Side-chain changes in a minibinder against a bacterial FAS1 domain-containing protein

The target, a bacterial FAS1 domain-containing protein, was represented by this sequence: MAAALPTLPNRATLAKLVTAAKLQATLAGPGPYTLFAPSDEAFTRLPAGALDTLLKPESAPTLATIIKYHVVAGALTADQLKAQITAGGGKATLTTLAGQPLIAGLGPNGNIELTDTAGIKSYVDTADIKETNGVVHLTNGMSVPKLG

The starting design was a 65-residue minibinder: MSEREFRRIKRRLERYVREYVESGGRISEERRRIMRELLERLKKAPKKHKAAVLRMEFIVYQIIN

In silico complex, binder last:
Amino acid sequence: MAAALPTLPNRATLAKLVTAAKLQATLAGPGPYTLFAPSDEAFTRLPAGALDTLLKPESAPTLATIIKYHVVAGALTADQLKAQITAGGGKATLTTLAGQPLIAGLGPNGNIELTDTAGIKSYVDTADIKETNGVVHLTNGMSVPKLG
Amino acid sequence: MSEREFRRIKRRLERYVREYVESGGRISEERRRIMRELLERLKKAPKKHKAAVLRMEFIVYQIIN
């Protein structure tokens, strides 16, 4: 799935960050994995210089934590996520590769809604992009784990 | 910036983020201005707080912009 990121619509920034985090081999592994992939636009909403800071070698562990927070073990389709949300009384707690929970729910339009560690929400706008080793869901926002 | 000042500003921003979340995403222009000012002060913290400051930048910038 790491090699496919540059071919996905507006996912060039995420592809660069995966490379800088040295996670290409991890995401190319057998998995299966589910990736919640923020758009390039989502990254433009960060303060000026934030991406440049993340791309520095000394930030690689921080960046790896951020990227791993967007990855869940297992190939979870939108329907499987919705089933877990229903079974969980309106939310499903996803254990990410960062070891921190990402909460999935249903948004007002029936989209999958992601709630991060700060309570900030983002949404899946294109679901179920199949990869040989998992599933990619395109999202409109970055999810933020605990850092530091 | 002192450790005490850093913690005070960080706690204020965390409280404002919680209030934003609890209101369902509502925030006044006055609160946006205050959070922007507090974030700019927090960014002047010593390097040992870099990861915590970066997290706060990501969270707060999405709220106020």

The binder's third helix lay across a largely hydrophobic site that included target L46, P47, L54, I120, M142, V144 and L147, while its first helix reached target G119 and I120. All structures and binding effects were computed, and would need confirming by experiment. Each trial mutated the best design so far, termed the reference, and was compared with it.

In the first trial, the K43→R and E57→M variant was predicted to gain substantial affinity. R43, on helix 2, reached target P47, whereas lysine had made no stable contact. On helix 3, E57 had only grazed that proline, but M57 rested against both it and target A50. A nonpolar side chain plausibly suited this patch better than a carboxylate, although the two mutations could not be credited separately. Binder Q62 and N65 also gained hydrogen bonds to the backbone of target M142 and R45, respectively. Both mutations were carried forward.

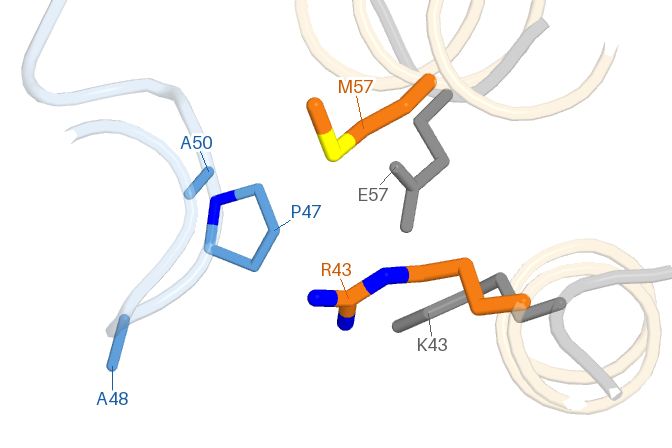
K43→R and E57→M near target P47, A48 and A50, with old side chains in gray, new ones in orange and target residues in blue. Throughout, dashed lines are the polar contacts of just the one model drawn; the discussion ignores those that don't recur across predictions.

The F58→L variant was kept, as it was predicted to bind better. Midway along helix 3, leucine retained the ring's contacts with target L46, M142 and V144 but gave up target L54 and I66, while binder L54 gained target L147. The smaller side chain may have let the helix sit more comfortably, despite touching fewer residues.

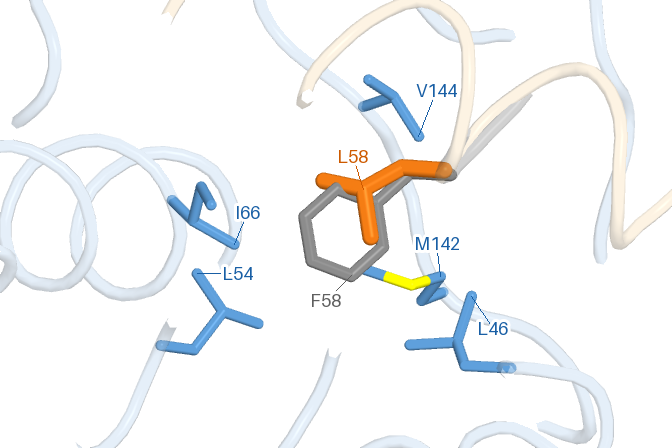
F58→L among target L46, L54, I66, M142 and V144.

Together, I59→V and I63→F made predicted binding weaker, and the reference stood. Both helix 3 positions kept their target partners: A118, I120 and V144 for residue 59, and I120 for residue 63. Apart from binder N65 no longer resting against target R45, the contacts offered little explanation.

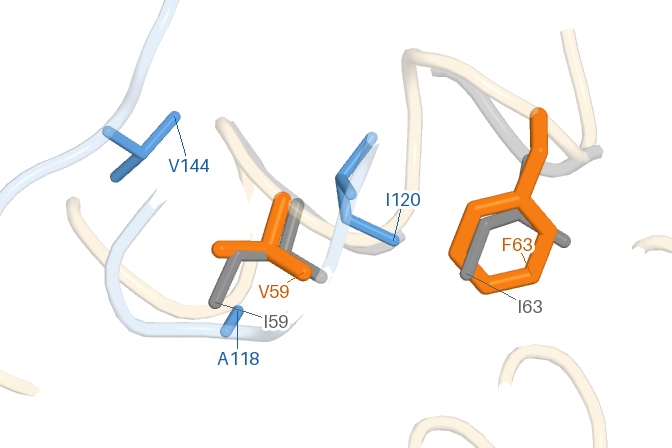
I59→V and I63→F beside target A118, I120 and V144.

Once L39→I was made, the binder was expected to grip the target more tightly, and it became the reference. Neither side chain at this helix 2 position touched the target consistently, although the contact between binder R43 and target P47 reappeared. The benefit was presumably indirect, perhaps through the way helix 2 settled within the binder.

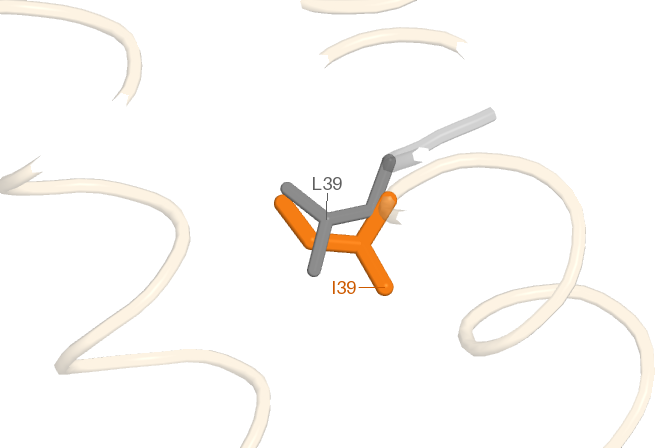
L39→I, with no target residue close enough to be drawn.

With Y61→N, predicted affinity was severely compromised, and tyrosine was retained. Near the end of helix 3, Y61 had lain against target P47. Asparagine touched target R45 and L46 as well, while binder R43 lost the proline. Aromatic rings stack well on proline, and a small amide probably could not replace that surface, even with more neighbours.

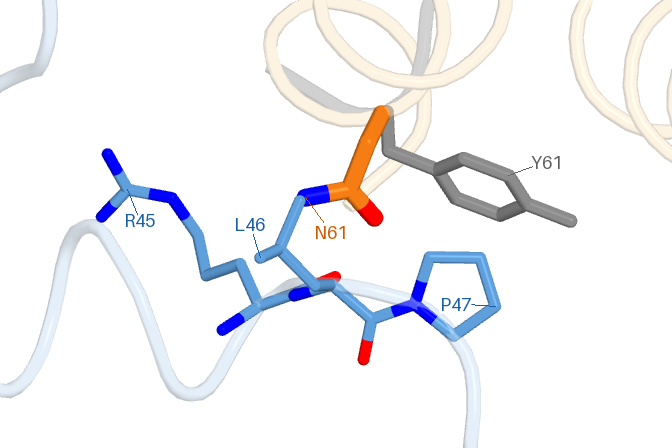
Y61→N beside target R45, L46 and P47.

Comparing R55→K with the reference gave the reference a large advantage in computed binding. From helix 3, arginine had formed hydrogen bonds with target T117 and the P145 backbone, and had lain against target K146 and L147. Lysine kept only L147, which binder A51 ceased to touch. Since the charge was conserved, the loss pointed to the reach and multiple hydrogen-bond donors of the guanidinium group.

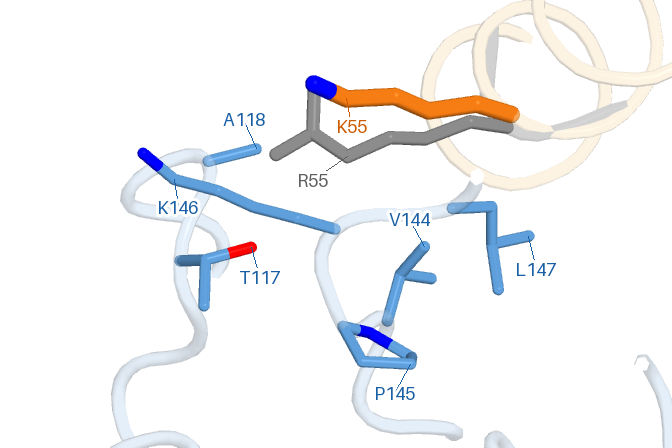
R55→K near target T117, P145, K146 and L147.

The R43→E variant roughly kept its predicted affinity and was not adopted. Glutamate made no lasting contact, and both it and binder M57 were left without target P47. Tolerance of a charge reversal suggested that arginine contributed little here.

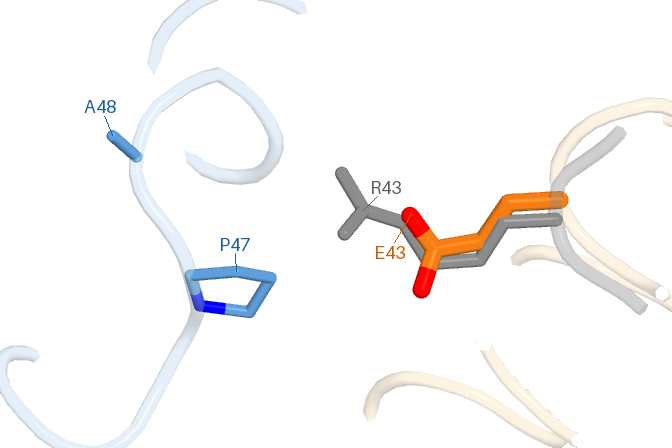
R43→E near target P47 and A48.

The variant combining L58→F and N65→Q was dropped, with far worse modelled binding. Phenylalanine again reached target L54 and I66, while binder L54 lost target L147. At the binder's C terminus, the longer glutamine forfeited asparagine's packing and backbone hydrogen bond with target R45. Either mutation could have contributed, and a new hydrogen bond from binder K50 to target S59 evidently did not compensate.

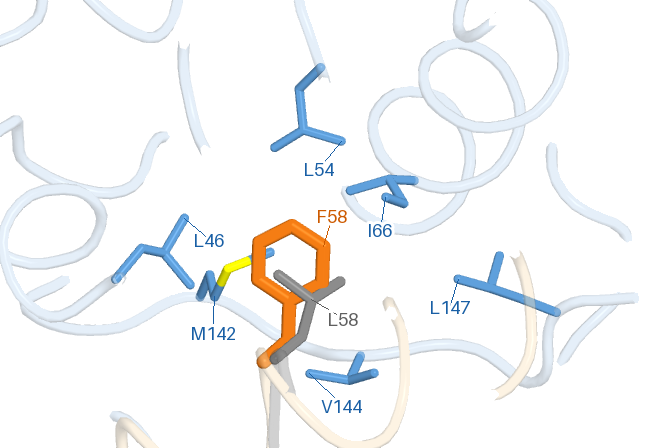
L58→F among target L46, L54, I66, M142, V144 and L147.

Y20→D made computed binding much weaker and was discarded. Tyrosine had extended from helix 1 onto target I120, whereas aspartate found no stable partner. A short, charged side chain was probably unable to cover that hydrophobic surface.

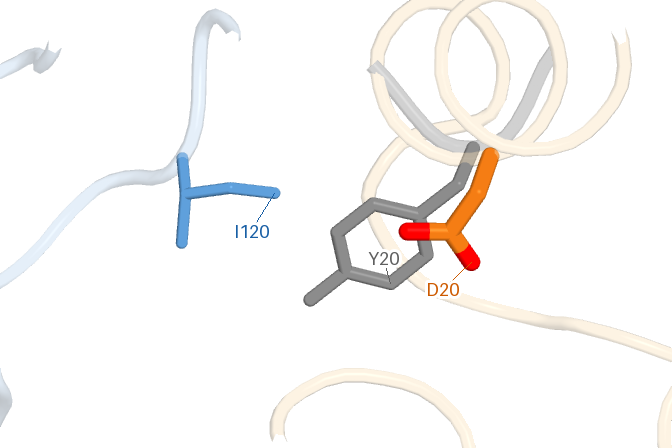
Y20→D beside target I120.

Once R43→K and L58→V were made, the binder was expected to hold the target far more loosely, so neither was kept. Lysine only brushed target P47. Valine still met target L46, M142 and V144, but binder L54 lost target L147. Given the earlier tolerance of glutamate at 43, valine was the likelier cause, being shorter than leucine and less favorable in a helix, though it was not tested alone.

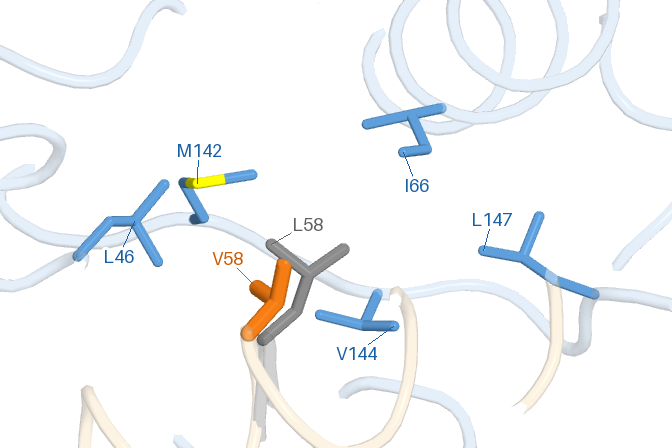
L58→V among target L46, I66, M142, V144 and L147.

For M57→I, predicted affinity was essentially unaltered, and methionine stayed. Isoleucine preserved the contact with target P47, suggesting that either nonpolar side chain could serve. Binder R43 gained a hydrogen bond to the backbone of target A48, without evident benefit.

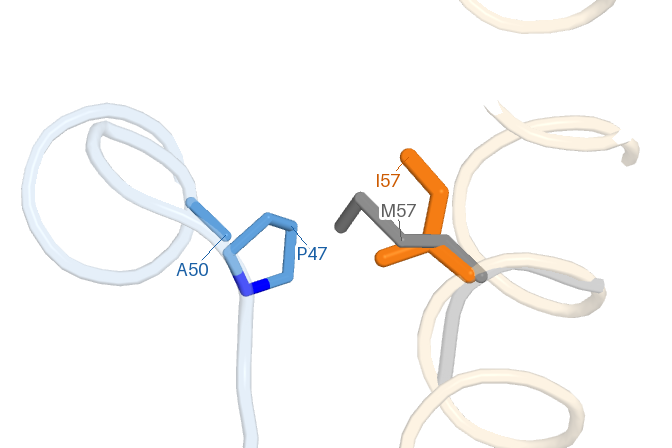
M57→I near target P47 and A50.

K50→L against the reference was a tie in modelled binding, and the reference remained. Early in helix 3, leucine reached target E58 and S59, where lysine had lacked a consistent contact. Elsewhere the binder gained packing on target A50, T62 and I66 but lost some on P47 and L147, changes that may have offset one another.

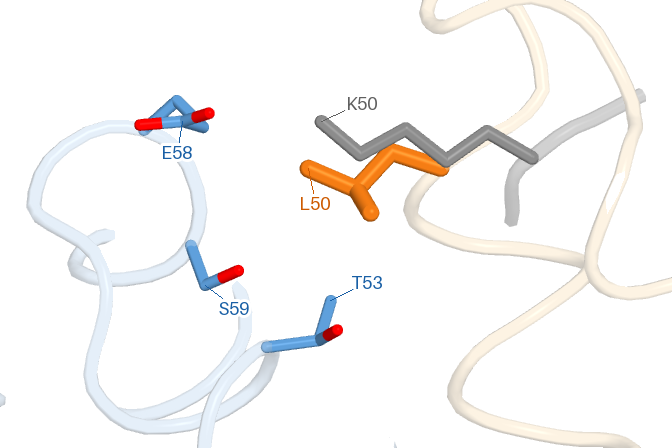
K50→L near target T53, E58 and S59.

The L58→F variant, this time a single mutation, was predicted to lose affinity and was set aside. The ring recovered target L54 and I66, and binder L54 again parted from target L147. This supported the preference for leucine. The penalty was smaller than with N65→Q included, implying that the glutamine had carried a cost of its own.

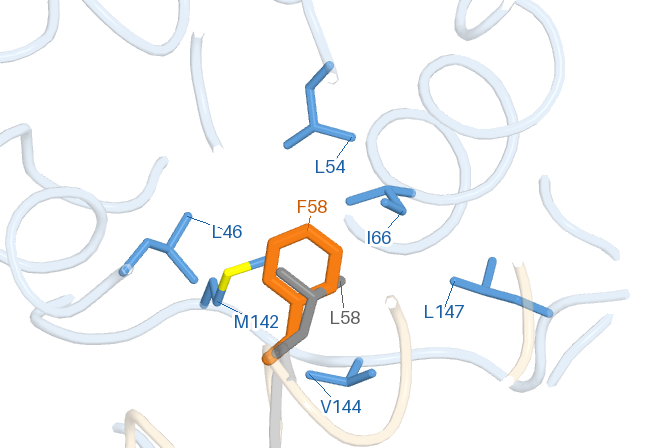
L58→F with target L46, L54, I66, M142, V144 and L147.

The E40→R and I63→K variant was rejected for much poorer predicted binding. Position 40, on helix 2, had no persistent target contact in either form. K63 still touched target I120 and added hydrogen bonds to the backbone of target K121 and M142, but binder N65 lost target R45 and binder R43 lost target P47. Removing water from a charged amine may have cost more than the new bonds returned, although an effect of R40 could not be excluded.

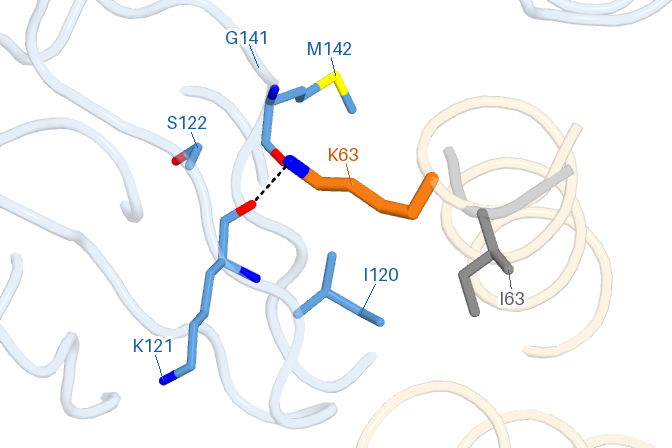
I63→K near target I120, K121 and M142.

M57→R with Y61→H made modelled binding far weaker, and neither was retained. Both residues still touched target P47, and R57 added a hydrogen bond to the backbone of target A48. However, binder R43, L54 and Q62 lost their packing against target P47, L54 and M142, respectively. More polar side chains seemed ill suited to the proline patch, consistent with Y61→N, but their separate shares were unresolved.

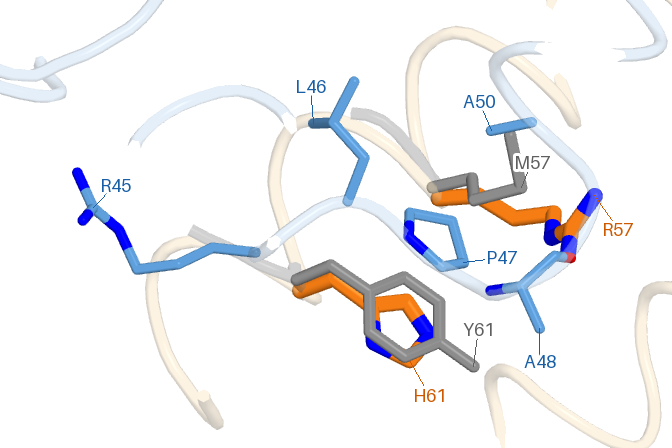
M57→R and Y61→H around target R45, L46, P47, A48 and A50.

Once binder L54→V was made, the expected grip was about as tight as that of the reference, which was kept. The shorter helix 3 side chain held target L147 but no longer reached target L54, while binder L58 gained target I66. The contact between the two leucines at 54 therefore appeared dispensable.

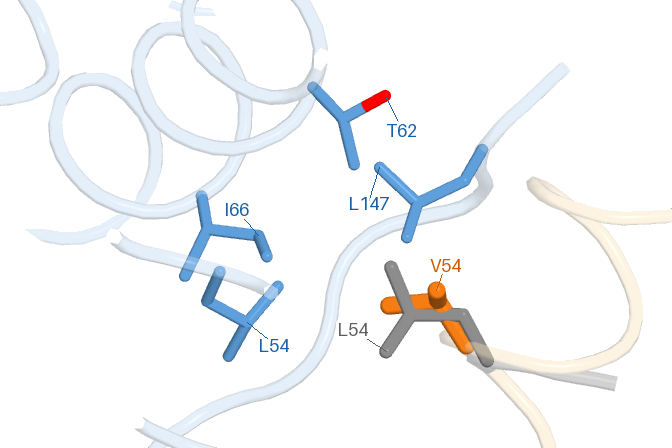
Binder L54→V near target L54, T62, I66 and L147.

The best design overall came from the fourth trial and carried L39→I, K43→R, E57→M and F58→L. It was predicted to bind far better than the starting design, through a confidently modelled interface. Its sequence was: MSEREFRRIKRRLERYVREYVESGGRISEERRRIMRELIERLRKAPKKHKAAVLRMMLIVYQIIN

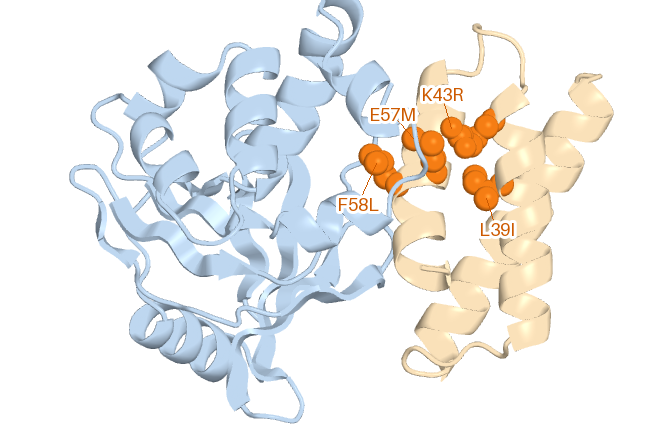
The final complex, with the target in pale blue, the binder in pale orange and the side chains that differ from the start as orange spheres.

Taken together, the predictions favored a hydrophobic face on helix 3, supported by well-placed hydrogen bonds. At its centre, binder position 58 did best with leucine against target L46, M142 and V144. On the flanks, tyrosine was favored at 20, over target I120, and at 61, over target P47. Position 55 called for arginine, bonding to target T117 and the P145 backbone. Paired mutations gave less certain support for isoleucines at 59 and 63 near target I120, a nonpolar residue at 57, and asparagine at 65 beside target R45. Isoleucine at 39 helped without a direct contact, while 43, 50 and 54 tolerated the single substitutions tried.

The predictions argued against small polar replacements for either tyrosine, lysine at 55, phenylalanine at 58 and, more tentatively, valine at 58 or positive charge at 57 or 63. They did not reliably reward additional contacts or hydrogen bonds, and appeared instead to favor side chains matched in size and polarity to the target surface beneath them.